The binder covers a patch on a peptidase inhibitor family I36 protein from Nonomuraea, made up of an exposed strand edge, the neighboring loops and a short helix. The structures and binding changes described here are all computed, not measured.

Target: MPAPAWAAEHDGWCTYAELCVFEHENQVGGRHDYYNEDDSYDNDYLYYFWGSSPVISGTPVNDMTSSLSNGDDRCKAVLREHSHGGGLGLIIPYDTSGSGYVVNDLVPYGMNDFFSSHRWQDCF

Starting binder: RRRRRRNLSPEDRELLRRIRERLRRRRGFPDFDEEDEDEYPIYLVPDYDEDGTEVSVPFRAKDGQSLWIVFSLKDLQ

The two are predicted to dock like this:
């Protein structure tokens, strides 16, 4: 299902209602924004900012995530070890305030540089 | 209102043992003090999905943030 025009997924901007994944801790480095579920991060690439604009790179998202933000205010995000929702997963709450629920460091969960897919779950 | 510790069923205790073993064997997973089970997730009650194919448990990271980890039940055999 295509994202609404205001969501504009896969463009490097982390906006309302999107899951964003980040290369480094504390939401730093390359990023990728998702409105929809995604079964395979290895065909998605990190965006890096050149000045004020994100520019897509040749670096895959797969196994590169160190921090993340669930910007959706109704659905939990479930990030998974393997493509197509397989392996270990981590459930990320939503934040009804609209600020997004943030995990600044995945190392404490043993899941740094680990994720290959995500799905939405338990939508309010 | 305070939460109370609960007696786990034999099935849930075995499941939790398998979960701990699975996590301990993962390269890079944070070290757990296996002998200090009172410090390992307070009020650990597994949450099974509707189809009975997955289970989730709460996990409190050392930085104080708590999130749920999801396992495939067949991976815990």

At the start, the binder's second strand pairs with the target's edge, with backbone hydrogen bonds from binder Trp68 to target Ile91 and from binder Val70 to target Gly89. Every mutation is in the binder, and "the parent" means the best design so far.

## Mutant 1

R22E with D47E is predicted to improve binding. Binder Arg22, in the first helix, only grazes target Glu81 and Leu88. Glu22 makes no lasting contact, and neither does loop position 47, before or after. Nearby, binder Arg26 leaves target Phe114 and gains a salt bridge to target Glu81. That charge pairing may explain the gain, though neither mutation can be credited alone. This becomes the parent.

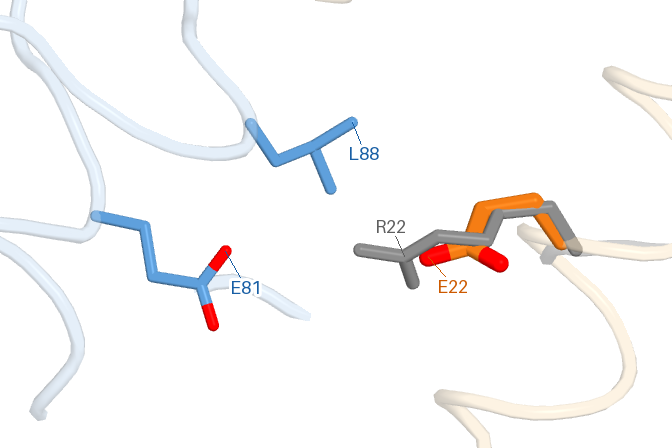
R22E beside target Glu81 and Leu88, with the old side chain gray, the new one orange and the target's residues blue. Here and below, any dashes link polar atoms that lie close in one sampled model; some don't hold up in repeat predictions, and the text doesn't count them.

## Mutant 2

Under R26E, S66A and L67R, predicted affinity drops sharply. No reliable pose emerges, so only the parent's contacts can guide us. Glu26 would put a negative charge where arginine pairs with target Glu81. Arg67 would bring charge into the largely hydrophobic patch of target Leu90, Pro93, Tyr101 and Tyr109. Either could be costly, while binder Ser66 has only marginal contact to lose.

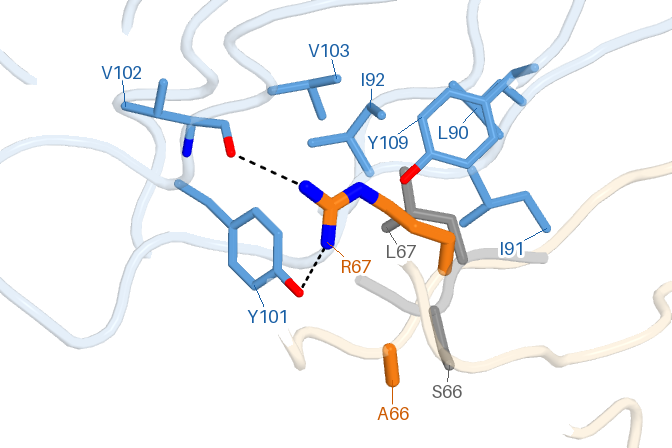
L67R and S66A, with target residues including Leu90, Tyr101 and Tyr109.

## Mutant 3

The D63Y/S72V variant probably binds much less strongly, and cannot be placed with confidence. In the parent, loop residue Asp63 just brushes target Pro108, and strand residue Ser72 brushes target Arg80. Both lose a small polar side chain, but such faint contacts don't explain so large a drop.

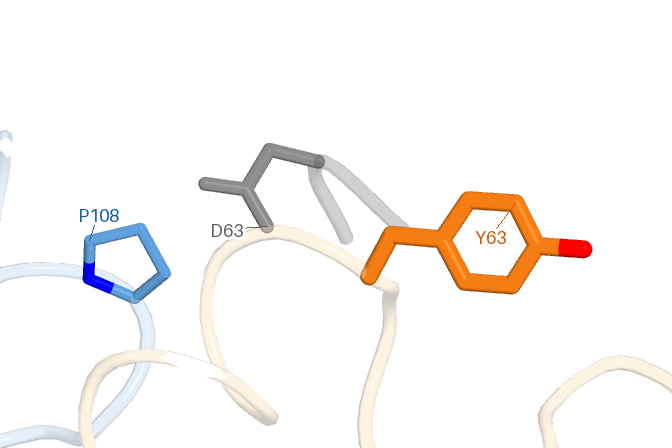
D63Y near target Pro108, with the mutant laid onto the parent's pose.

## Mutant 4

For F59D with F71W, the prediction is a large loss of affinity. Binder Phe59, on the first strand, rests against target Tyr109, a contact aspartate does not keep. Trp71 only skims target Leu88, where phenylalanine fitted closely. The pose shifts: binder Leu23 reaches target Leu88 and Phe114, but binder Glu54 loses its salt bridge to target Arg80. Poorer hydrophobic packing at both mutated sites is a plausible cause.

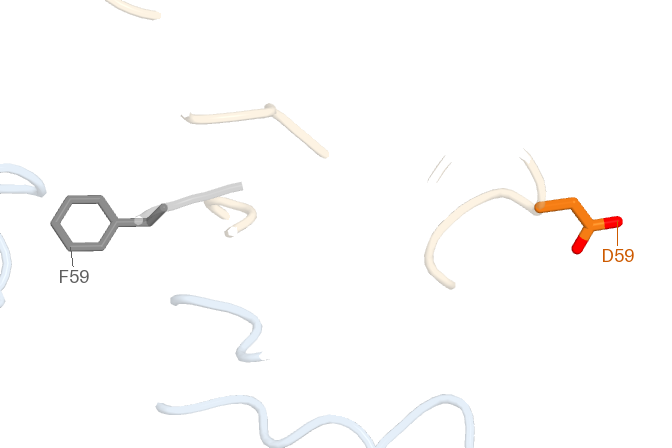
F59D, with the parent laid onto the new pose and no target residue close enough to draw.

## Mutant 5

Introducing S56T, Q65N and K74R lowers predicted affinity. Binder Gln65, on the second strand, hydrogen-bonds to target Tyr101, Val102 and Tyr109. Asparagine is one carbon shorter and keeps only a glancing contact with Tyr109. Binder position 56 stays at the fringe of target Ile91, and position 74 stays off the target. The missing hydrogen bonds are the visible change, but this combination can't establish them as the cause.

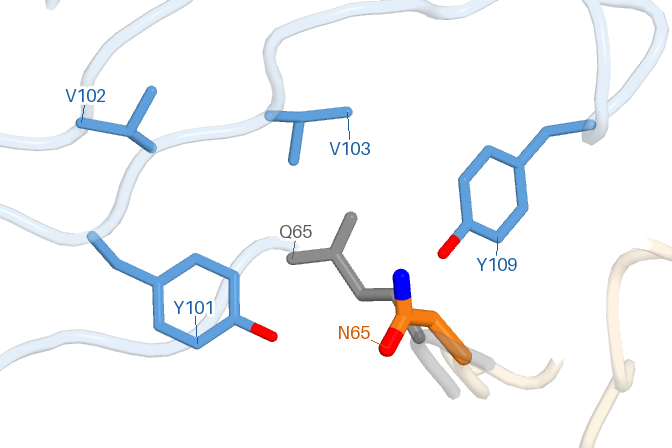
Q65N near target Tyr101, Val102, Val103 and Tyr109.

## Mutant 6

If you make P41G, D63N and V70I, predicted binding stays about the same. Binder Ile70 retains valine's backbone bond to target Gly89 and its packing on Gly89 and Ile91, as suits another beta-branched strand residue. Binder Asn63 lightly touches target Pro108 and Tyr109, and loop position 41 has no stable contact either way. The parent stays.

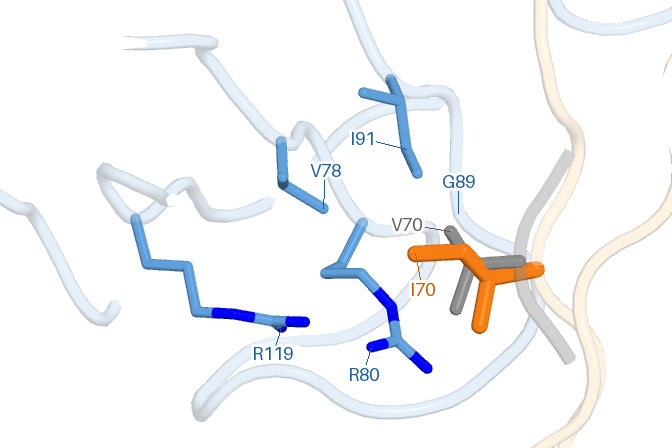
V70I with target Val78, Arg80, Gly89, Ile91 and Arg119.

## Mutant 7

V45P, Y48I and D63N together are expected to improve binding. Binder Asn63 now settles against target Pro108, and binder Val70 picks up target Arg80. Loop positions 45 and 48 remain out of contact. Since D63N was also in the neutral mutant 6, those loop changes may help indirectly by altering the binder's shape. All three mutations carry forward.

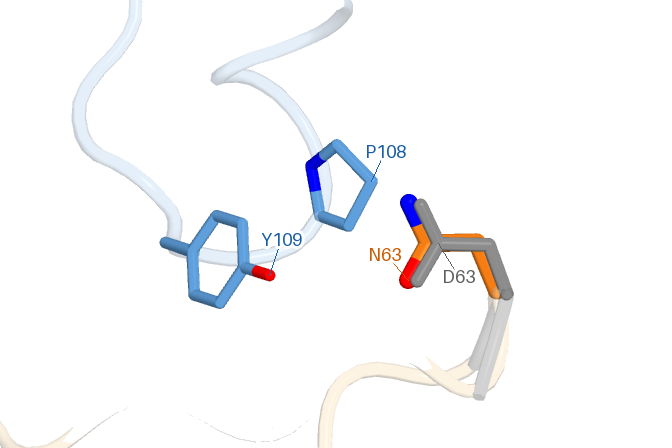
D63N beside target Pro108 and Tyr109.

## Mutant 8

Under F59M and L67M, modelled affinity goes down. Binder Met59 still lies on target Tyr109. Binder Met67 keeps target Leu90 and Tyr109 but trades Pro93 and Tyr101 for Ile92 and Val103. Binder Asn63 also slips off Pro108, and Gln65 loses its backbone bond to Tyr109, despite some new packing elsewhere. Methionine is hydrophobic but flexible, so this patch may care about shape too.

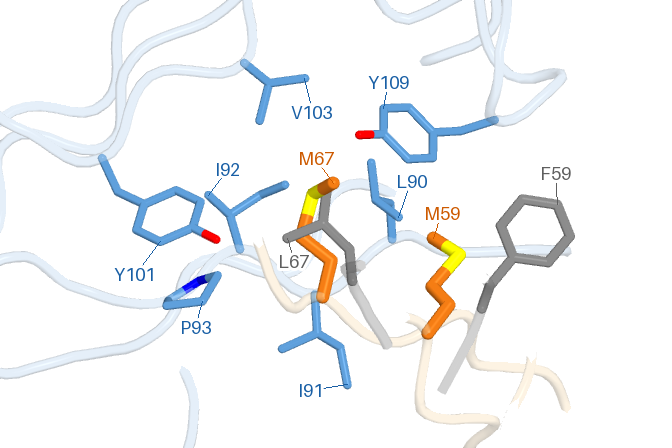
L67M and F59M, with target residues including Leu90, Ile92, Pro93, Tyr101, Val103 and Tyr109.

## Mutant 9

The N63L/Q65N/I69V variant is predicted to bind far less strongly, with no dependable pose. It alters the binder's contact with target Pro108, shortens the hydrogen-bonding Gln65, and trims strand residue Ile69, which sits against target Met111. The effects can't be separated, though this is the second large drop involving a bigger, more hydrophobic residue at binder position 63.

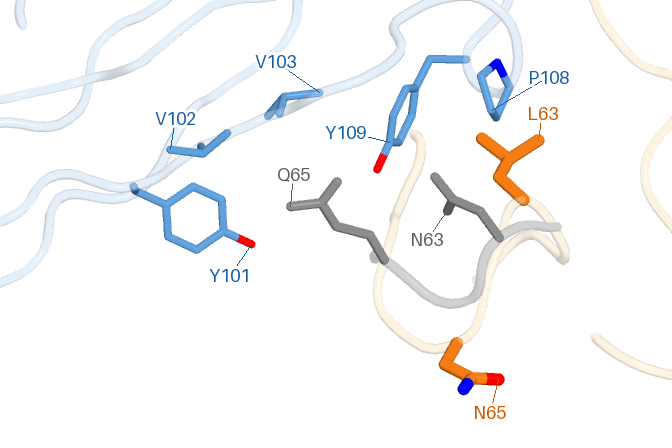
Q65N and N63L laid onto the parent's pose, near target Tyr101, Val102, Pro108 and Tyr109.

## Mutant 10

For L44G with V70I, the predicted outcome is a gain of affinity. Binder Ile70 has the same partners as valine, target Arg80, Gly89 and Ile91, and loop position 44 touches nothing consistently. Binder Leu23 newly packs against target Leu88. That added hydrophobic contact may help, while mutant 6 cautions against crediting V70I alone. This is the new parent.

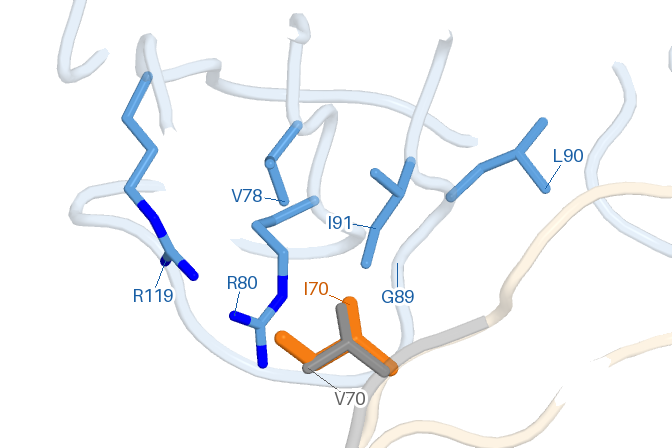
V70I with target residues including Arg80, Gly89, Leu90 and Ile91.

## Mutant 11

Introducing N7R and F71L leaves predicted affinity about level. Binder Leu71 covers target Leu88 as phenylalanine did, suggesting that an aromatic ring is optional here. Loop position 7 stays off the target, and binder Pro30 adds contact with target Tyr109 without an evident benefit. The parent stays.

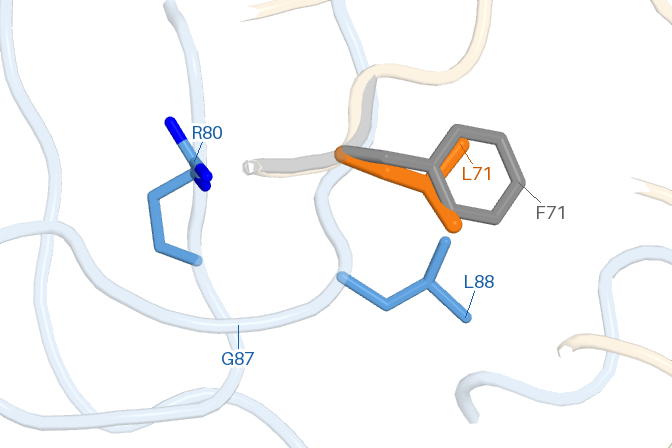
F71L next to target Arg80, Gly87 and Leu88.

## Mutant 12

If you make N63D, Q65N and S72D, computed binding hardly moves. Binder Asp63 keeps target Pro108, while Asn65 again gives up glutamine's hydrogen bonds. Binder Asp72 turns serine's hydrogen bond with target Arg80 into a salt bridge and also bonds to the backbone of target Gly87. Either that offsets the change at position 65, or Gln65 matters less than its contacts suggest. The parent stays.

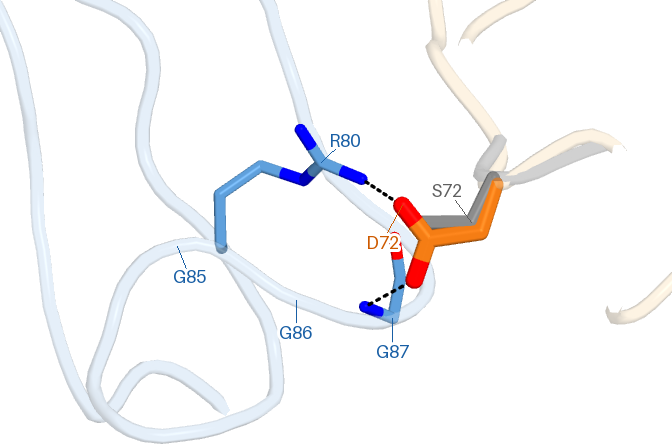
S72D with target Arg80, Gly85, Gly86 and Gly87.

## Mutant 13

F59H, Q65R and I70Y together are predicted to impair binding severely, and no convincing pose is found. His59 makes a partner of target Tyr109 more polar, and Arg65 brings length and charge to a hydrogen-bonding site. Tyr70 puts a large ring where isoleucine fits against target Arg80, Gly89 and Ile91. Any of these could be responsible.

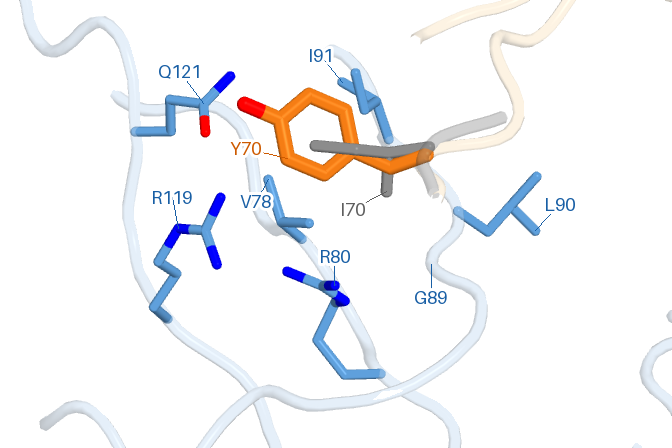
I70Y with target residues including Val78, Arg80, Gly89, Ile91 and Arg119.

## Mutant 14

Under R27P and F71L, predicted affinity holds roughly steady. Binder Leu71 again sits on target Leu88, and binder Pro30 again reaches target Tyr109. Loop position 27 makes no lasting contact with either side chain. Leucine looks like an adequate substitute at position 71, but the parent is kept.

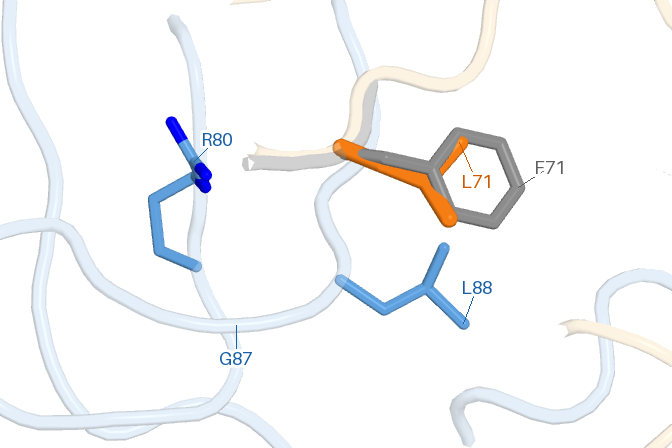
F71L beside target Arg80, Gly87 and Leu88.

## Mutant 15

The G28L/Q65D variant probably binds about as strongly as the parent. Binder Leu28, in a loop, presses on target Gly110, which glycine only grazed. Binder Asp65 loses glutamine's hydrogen bonds, and Leu23 leaves target Leu88. The new packing may compensate, but Gln65 has now twice been replaced without a clear net cost. The parent stays.

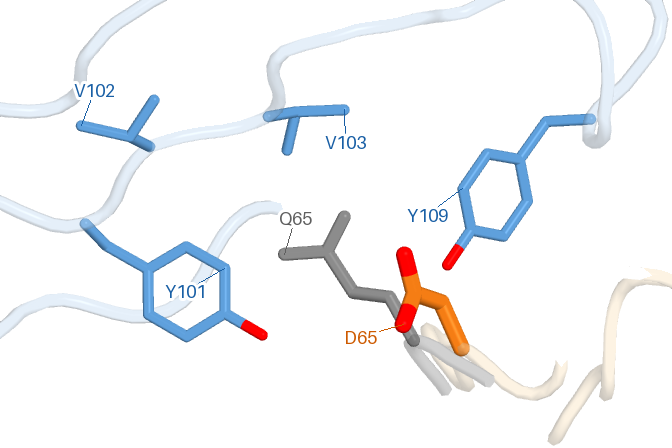
Q65D near target Tyr101, Val102, Val103 and Tyr109.

## Mutant 16

For R27P, E39K and P41G, the prediction is a gain of affinity. None of these binder positions, two in loops and Lys39 in the second helix, holds a contact before or after. Binder Ile69 does add packing on target Leu88. R27P and P41G each appeared in neutral mutants, so E39K or the combination may matter, although the contacts don't reveal how. All three are kept.

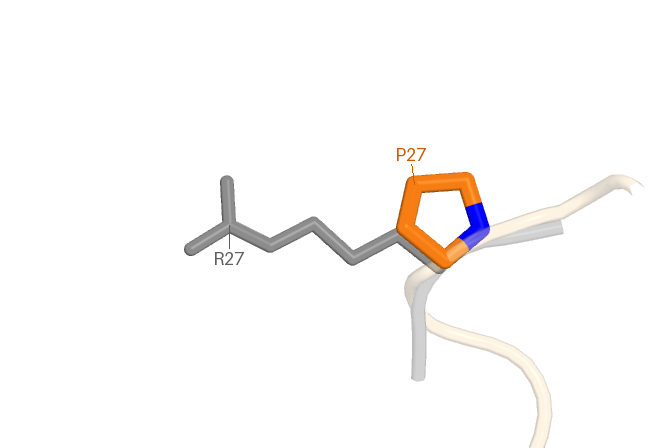
R27P, with no target residue close enough to draw.

## What this target wants

Mutant 16 is the best design overall, with a confidently modelled interface and far better predicted binding than the start. It carries R22E, R27P, E39K, P41G, L44G, V45P, D47E, Y48I, D63N and V70I.

Final binder: RRRRRRNLSPEDRELLRRIREELRRRPGFPDFDEEDEDKYGIYGPPEIDEDGTEVSVPFRAKNGQSLWIIFSLKDLQ

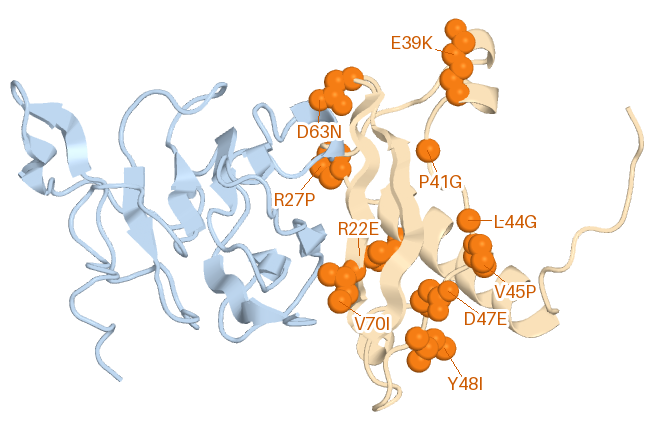
The final complex, with the target pale blue, the binder pale orange and side chains that differ from the start as orange spheres.

The predictions favor a binder strand paired with target Gly89 and Ile91 through positions 68 and 70, with isoleucine or valine at 70. Around it they favor well-fitted hydrophobic side chains: Phe59 on target Tyr109, Leu67 against target Leu90, Pro93, Tyr101 and Tyr109, and Ile69 on target Met111. Target Leu88 gathers binder Leu23, Ile69 and either phenylalanine or leucine at 71.

At the rim, the favored designs match charges, with binder Arg26 facing target Glu81 and binder Glu54 facing target Arg80 and Arg119. Serine or aspartate suits binder position 72, and asparagine or aspartate suits 63. Glutamine is the safest choice at 65, though it is replaceable in some combinations. Most retained mutations lie off the interface, so the binder's loops deserve attention too.

The predictions disfavor combinations that put charge or polarity at 59 or 67, methionine at both, an acid at 26, valine at 69 or 72, or extra bulk at 63, 65 or 71 or a ring at 70. Each was tried alongside other mutations, so none is established as the sole cause of a predicted loss.